Minibinder design against a Bacteroidota response regulator

The binder covered a mostly helical surface of the target, a response regulator from Bacteroidota. The site ran along a helix bearing both hydrophobic and acidic side chains, and extended to a neighbouring loop and the start of another helix. All structures and binding changes described here came from computational prediction, and none was measured in the lab.

Target sequence: MKGKSDQPLVLVIDDSNTNVVLLDAILNDKGIRVKTALNVMEAEQIMDDELPDLILLDLLMPKINGYDFLKKLKSDPQKKDIPVIVVTAVSDHENLQHTLELGAISYFIKPIDIQELISKVQQVLHIS

Starting binder, 64 residues: GSPSIDREVFQEILARLAERKPELLDELMNLEKSPTAIEFYRKYRPEFREVMREYFAEQAAAAQ

Co-folded model of the target and the binder:
Amino acid sequence: MKGKSDQPLVLVIDDSNTNVVLLDAILNDKGIRVKTALNVMEAEQIMDDELPDLILLDLLMPKINGYDFLKKLKSDPQKKDIPVIVVTAVSDHENLQHTLELGAISYFIKPIDIQELISKVQQVLHIS
Amino acid sequence: GSPSIDREVFQEILARLAERKPELLDELMNLEKSPTAIEFYRKYRPEFREVMREYFAEQAAAAQ
């Protein structure tokens, strides 16, 4: 039975202050702990301290290849089982299919329906 | 680059917060580009949460 443990932790990786602030506030309102990273280095530092229960990852970050980072996550035995939801402006079918082949469990194309994202996050974290 | 997940929502939240706390207007106007936006958000998280809760409650009511 789930629900005996501490609040779940979501790591949001997006280089936009607007996006990380909004997602932090929305998810915190639902009782979800959030840590935010504006780049891969911050994300790695956060995960060295505490592994998240879910990662929300933007693929389109300047100077950072989100696809390479996703591959890195899924090749690491300690991180490969962490679910990854991609939230991205990339909308062409081949790139989205590639994301799923690399191991993301789902994707959302920006601009997103915030309620759909919350519902998916709650589903993945087994909360309601 | 990361387009905003919903820039219009974010701008409306900031406008509402500025109405409640006009002394923060300059910081709110520059928040999107600020390297310390997260620290600012965390300092005023209760106020942000209140405004966001109200905003989304209004949006849910309008959708009916």
């Amino acid at each position: 039975m789930k629900g005996k443990s501490d609040q779940p932790l979501v790591l949001v990786i997006d280089d936009s202050n607007t996006n990380v602030v909004l997602l932090d506030a929305i998810l915190n309102d639902k009782g979800i702990r959030v840590k935010t990273a504006l780049n891969v280095m911050e994300a790695e530092q956060i995960m060295d301290d505490e592994l998240p229960d879910l990662i929300l990852l933007d693929l389109l970050m300047p100077k950072i290849n989100g696809y390479d980072f996703l591959k890195k996550l899924k090749s690491d035995p300690q991180k490969k089982d962490i679910p990854v939801i991609v939230v991205t402006a990339v909308s062409d079918h081949e790139n989205l299919q590639h994301t799923l082949e690399l191991g993301a469990i789902s994707y959302f194309i920006k601009p997103i329906d915030i309620q759909e994202l919350i519902s998916k996050v709650q589903q993945v974290l087994h909360i309601s | 680059g990361s387009p905003s997940i919903d820039r219009e929502v974010f701008q409306e939240i900031l406008a509402r917060l500025a109405e409640r706390k006009p002394e923060l207007l300059d910081e709110l106007m520059n928040l999107e580009k600020s390297p310390t936006a997260i620290e600012f958000y965390r300092k005023y998280r209760p106020e942000f949460r209140e405004v966001m809760r109200e905003y989304f409650a209004e949006q849910a009511a309008a959708a009916q």

In the starting model, binder I5, in the N-terminal loop, lay against target L22, L23 and I112, while F10 in the first helix covered target T18 and V21. The binder's backbone at E32 and S34 hydrogen bonded to target N17. Its third helix ran across target V20, V21, A25 and I26, with R45 and R53 forming salt bridges to target D24 and D29. Each candidate carried a substitution in the reference, meaning the best design up to that point, and was compared with it.

I38N was predicted to impair binding. The isoleucine, in the binder's third helix, had rested on target V20. With asparagine the model could not place the binder reliably, so there were no new contacts to read, but a polar amide was probably a poor partner for the valine.

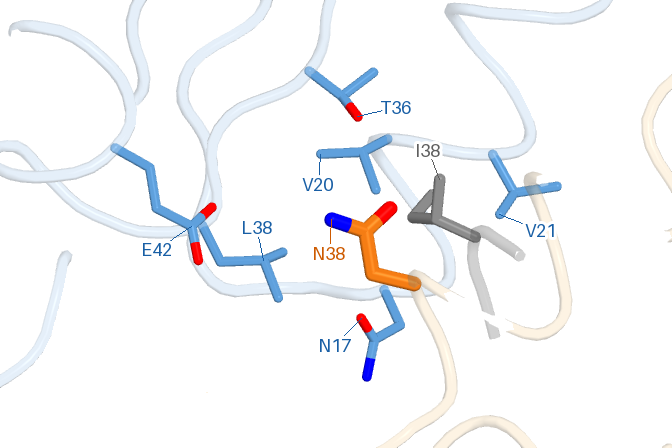
I38N near target N17, V20, V21, T36, L38 and E42, with the old side chain in gray, the new one in orange and target residues in blue. Throughout, dashed lines are the polar contacts of just the one model drawn; a bond that most other predictions lack is treated as absent in the text.

F10M left computed binding about the same. Methionine covered target T18 and V21 as phenylalanine had and also reached L22, while binder E32 added hydrogen bonds to target S16 and N17. A flexible hydrophobic side chain seemed to serve as well as the ring. The reference kept F10.

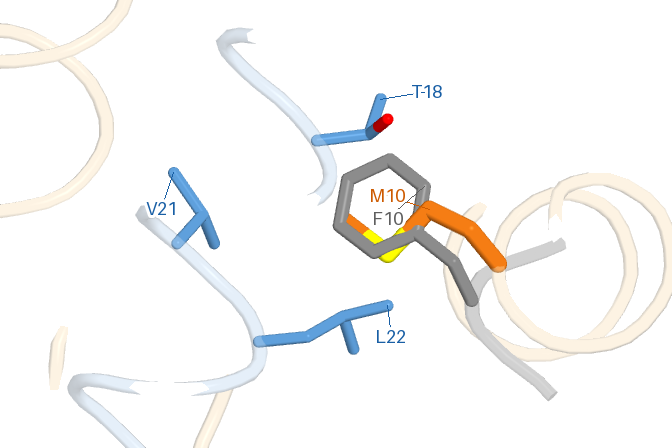
F10M with target T18, V21 and L22.

R53Q ranked level with the reference and was not adopted. The salt bridge from the third helix to target D29 became a hydrogen bond, suggesting that a neutral donor could satisfy this carboxylate without a full positive charge.

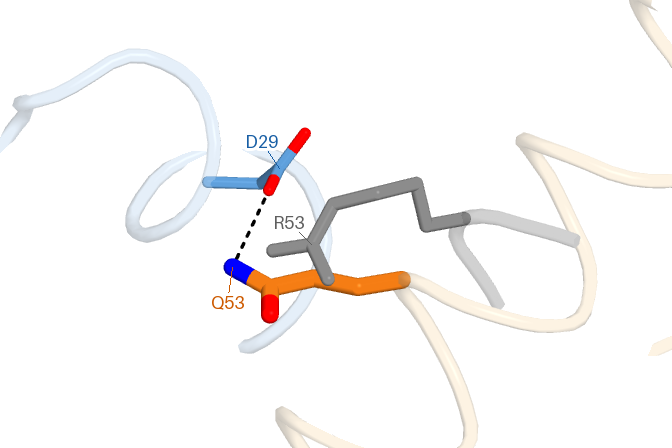
R53Q beside target D29.

R53P gave a predicted loss. No dependable binding mode emerged to compare with the arginine's salt bridge. Proline cannot donate a hydrogen bond to target D29 and tends to break helices, and either property could have been responsible.

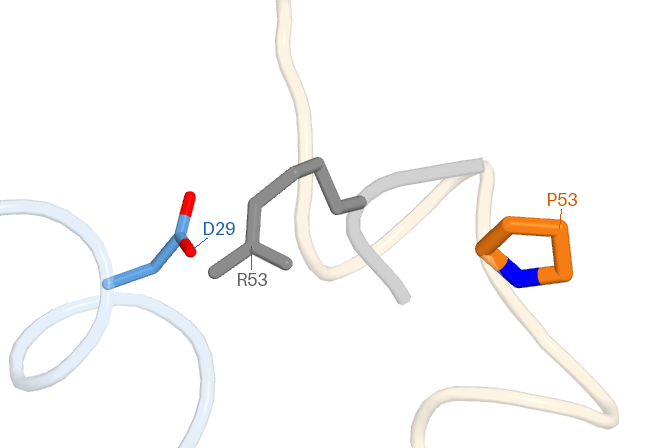
R53P and target D29.

S4R produced a large predicted gain and became the reference. The serine, in the binder's N-terminal loop, had made no consistent contact. Arginine lay along target P111, I112 and D113 and hydrogen bonded to the backbone of P111. Its long aliphatic stem and polar tip probably suited a loop offering both a surface to cover and an exposed carbonyl.

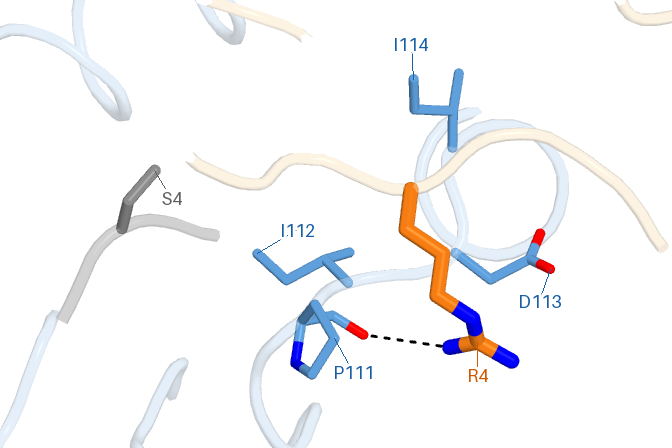
S4R with target P111, I112, D113 and I114, the old binder superimposed on the new pose.

R4I sent computed binding sharply down. The binder shifted, and isoleucine settled against target N19, L22, L23, K110 and I112, with backbone hydrogen bonds to N19 and I112. The arginine's bond to P111 disappeared, as did those from binder S2 to target D113 and binder P3 to target I114. The new contacts apparently could not replace the earlier hold on the loop, and R4 stayed.

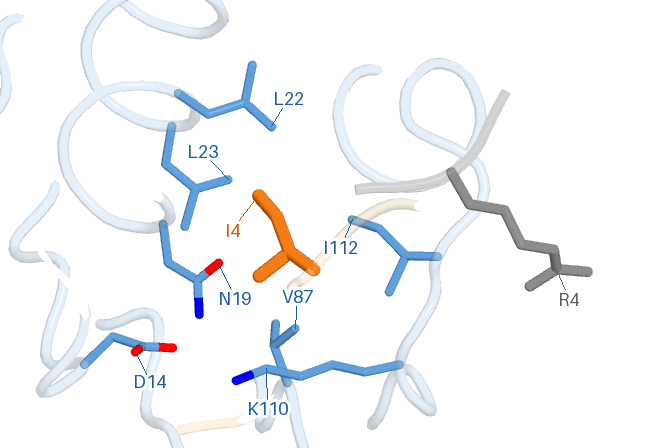
R4I with target D14, N19, L22, L23, V87, K110 and I112, the old binder overlaid on the new pose.

I38G ranked far lower than the reference. Glycine gave up the packing on target V20 and only grazed N17 and L38. Binder S34 and Y41 lost hydrogen bonds to target N17 and A25, although R49 gained a salt bridge to target D24. Together with I38N, this suggested that the position needed hydrophobic bulk. Glycine may also have loosened the helix.

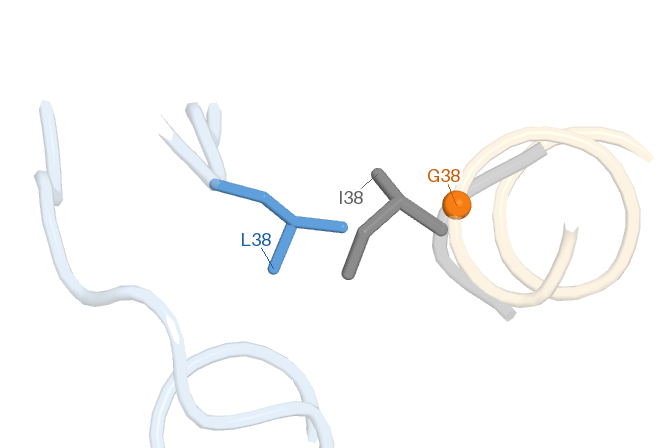
I38G near target L38, with the old binder laid over the new pose.

K21R outperformed the reference in silico and was carried forward. Neither lysine nor arginine at this binder loop position touched the target consistently. Elsewhere, binder E32 gained a hydrogen bond to target T18, and F48 came to rest on target L22 and A25 as M52 left L22. Any effect was presumably indirect, and the contacts did not show how it arose.

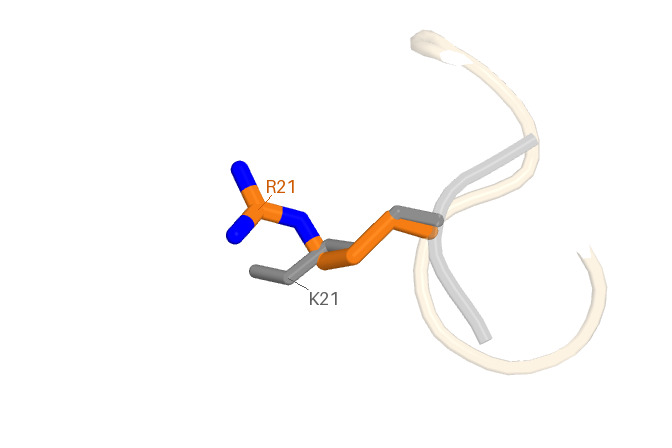
K21R, with no target residue close enough to draw.

A60E made no appreciable difference to predicted binding, and the reference stood. Neither residue at this position, late in the third helix, engaged the target, which probably explains why the added charge was tolerated.

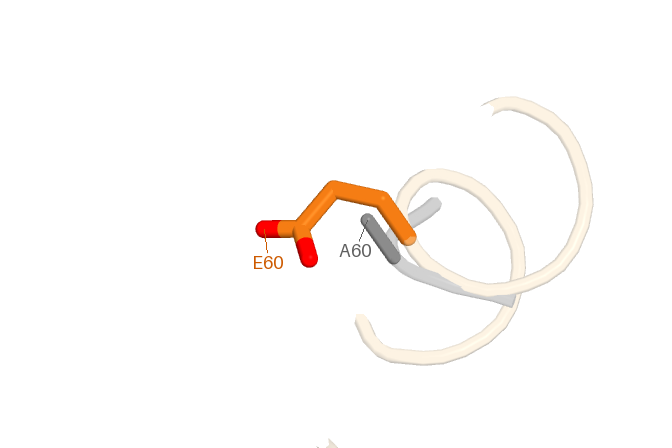
A60E, with no target residue in drawing range.

P35G led to a large predicted loss. The proline, in the loop before the binder's third helix, had no lasting target contact, and glycine merely brushed N17. However, the backbone hydrogen bonds from binder L31 and E32 to target N17 were lost, along with the bond from E32 to T18. The rigid proline may have held this stretch in the shape those bonds required.

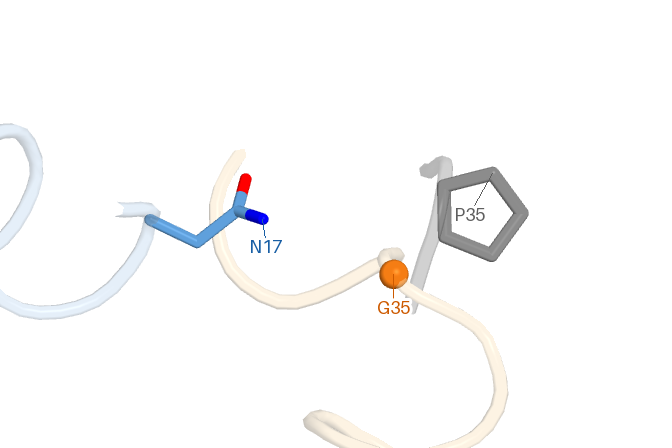
P35G next to target N17.

R53D was predicted to impair binding severely. Arginine had lain against target D29 and paired with its charge, whereas aspartate put a like charge beside it. Binder R49 also came off target A25. Charge repulsion was the likely cause, since neutral glutamine had been tolerated here.

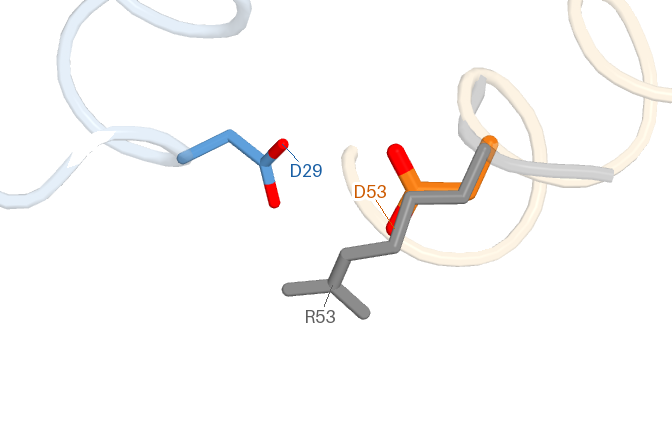
R53D alongside target D29.

P3V ranked about the same as the reference and was set aside. Valine kept the backbone-to-backbone hydrogen bond with target I114 and added some packing against it. The useful contact at this loop position appeared to be the main-chain one, which either residue could supply.

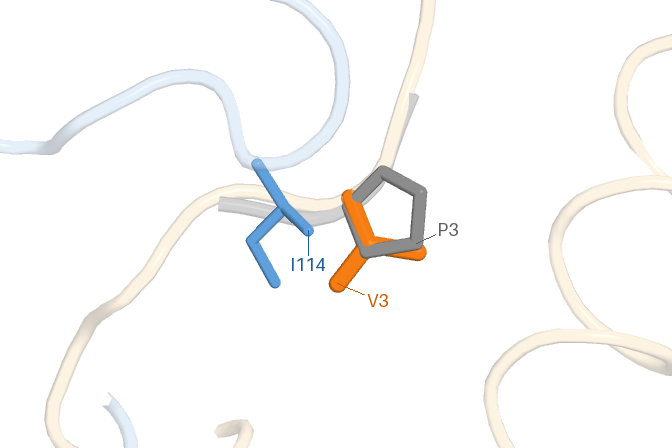
P3V with target I114.

D6T raised computed binding and became the new reference. Aspartate in the N-terminal loop had only skimmed target T18, L22 and P111. Threonine sat against P111, and binder S2 gained a hydrogen bond to the backbone of target Q115. A small, uncharged side chain with a methyl group was plausibly a better neighbour for the proline ring than a carboxylate.

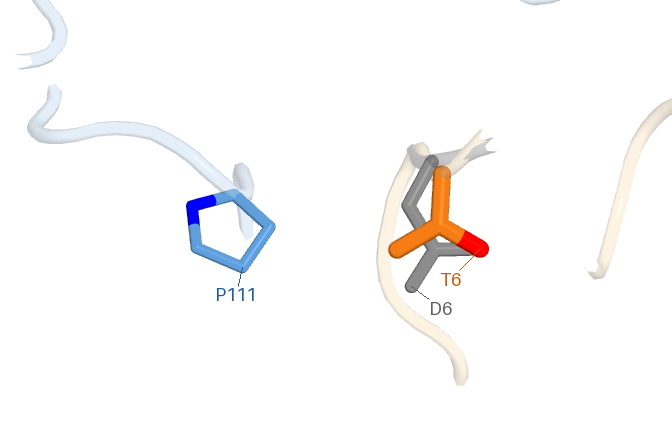
D6T beside target P111.

R7E underperformed by a wide margin in silico. Arginine, in the binder's first helix, had made only marginal contact with target T18. Glutamate hydrogen bonded to it, but binder E32 lost its own bond to T18, and L31 and E32 lost their backbone bonds to target N17. The new carboxylate may have competed with or repelled E32, costing more than it added.

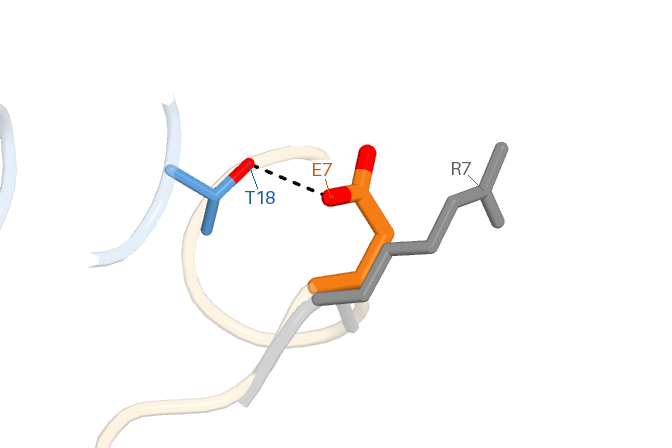
R7E and target T18.

T36Q brought neither a predicted gain nor a loss, and was not kept. This binder loop position stayed clear of the target with either residue, so exchanging one polar side chain for another probably mattered little.

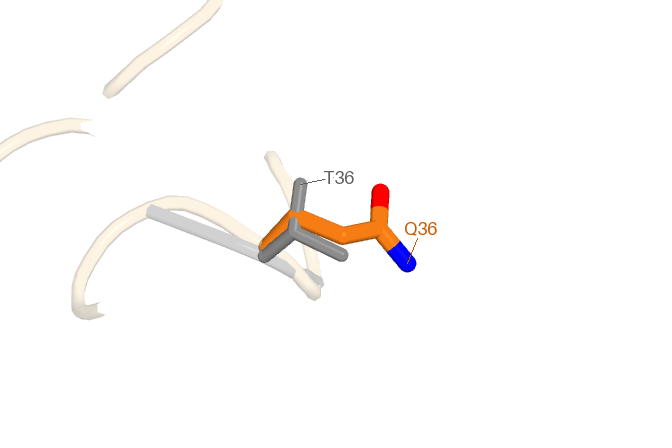
T36Q, with no target residue near enough to show.

P35G, now made in the reference containing T6, ranked lower. Neither proline nor glycine held a contact with the target, yet binder L31 and E32 again lost their bonds to target N17, and E32 its bond to T18. The repeat supported the idea that the proline shaped the loop.

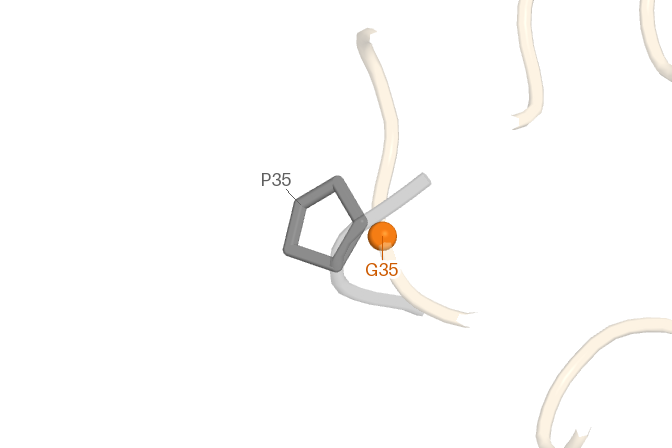
P35G with the old binder superimposed on the new pose and no target residue close enough to draw.

R45W left predicted binding essentially unchanged. The salt bridge from the third helix to target D24 gave way to tryptophan packing on target A25, N28 and D29. Nearby contacts rearranged, with binder I38 reaching target V21 and D24, and R49 leaving A25. The broad ring may have roughly offset the lost charge pair. The reference retained R45.

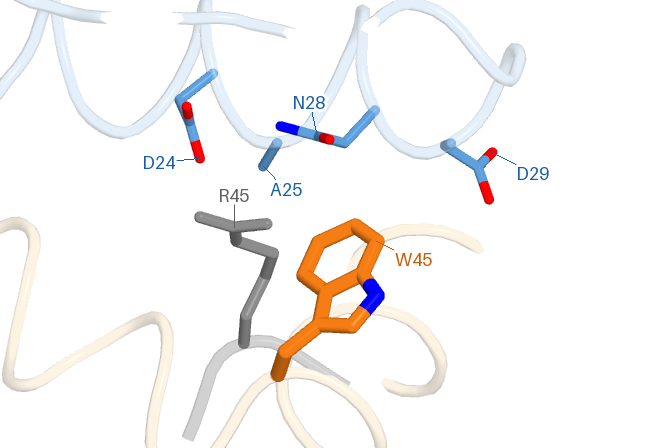
R45W with target D24, A25, N28 and D29.

A37E lowered computed binding and was dropped. Alanine, at the start of the third helix, had fitted against target N17. Glutamate hydrogen bonded to that residue, but the backbone bonds from binder L31 and E32 to N17 disappeared, as did the bond from E32 to T18. The larger, charged side chain probably displaced the binder backbone from the asparagine.

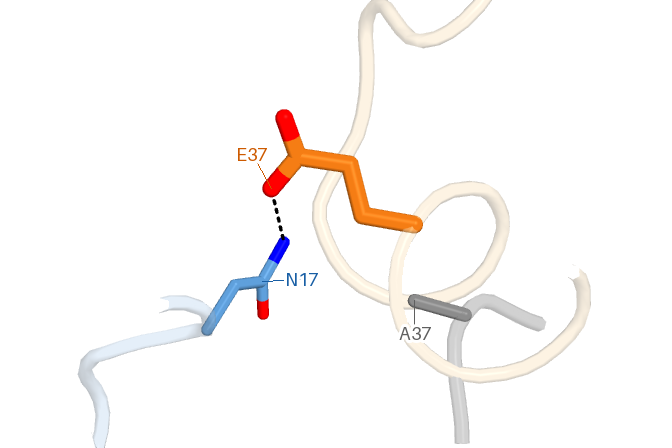
A37E beside target N17.

The best design overall was S4R+D6T+K21R. It ranked far higher than the starting binder, and its interface was predicted with confidence.

Final binder sequence: GSPRITREVFQEILARLAERRPELLDELMNLEKSPTAIEFYRKYRPEFREVMREYFAEQAAAAQ

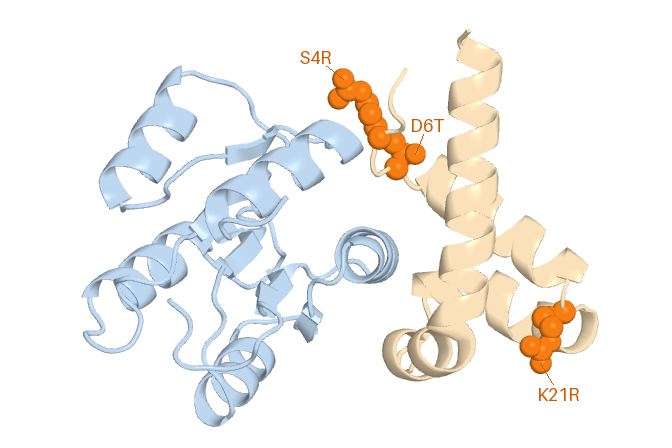
The final complex, with the target in pale blue, the binder in pale orange and the side chains that differ from the start as orange spheres.

The predictions favored a binder whose N-terminal loop followed the target from P111 to Q115. Binder positions 3 and 5 supplied backbone hydrogen bonds, arginine at 4 combined reach with a hydrogen-bonding tip, and threonine at 6 covered P111. Serine or isoleucine at 4 and aspartate at 6 ranked lower. Arginine was also preferred to lysine at binder position 21, for reasons that remained unclear.

Along the target's helix, the models favored hydrophobic cover: isoleucine at binder position 38 over V20, rather than asparagine or glycine, and phenylalanine or methionine at 10 over V21 and L22. Binder I5, Y41, F48, M52 and F56 completed the packing, though they were never varied. Facing target D29, position 53 suited a donor such as arginine or glutamine, and not aspartate or proline. Position 45 accepted either arginine or tryptophan.

Around target N17 and T18, the predictions favored preserving the hydrogen bonds from binder L31, E32 and S34. That meant keeping P35 and the small A37, and avoiding glutamate at 7 or 37, where a new hydrogen bond came at the expense of existing ones.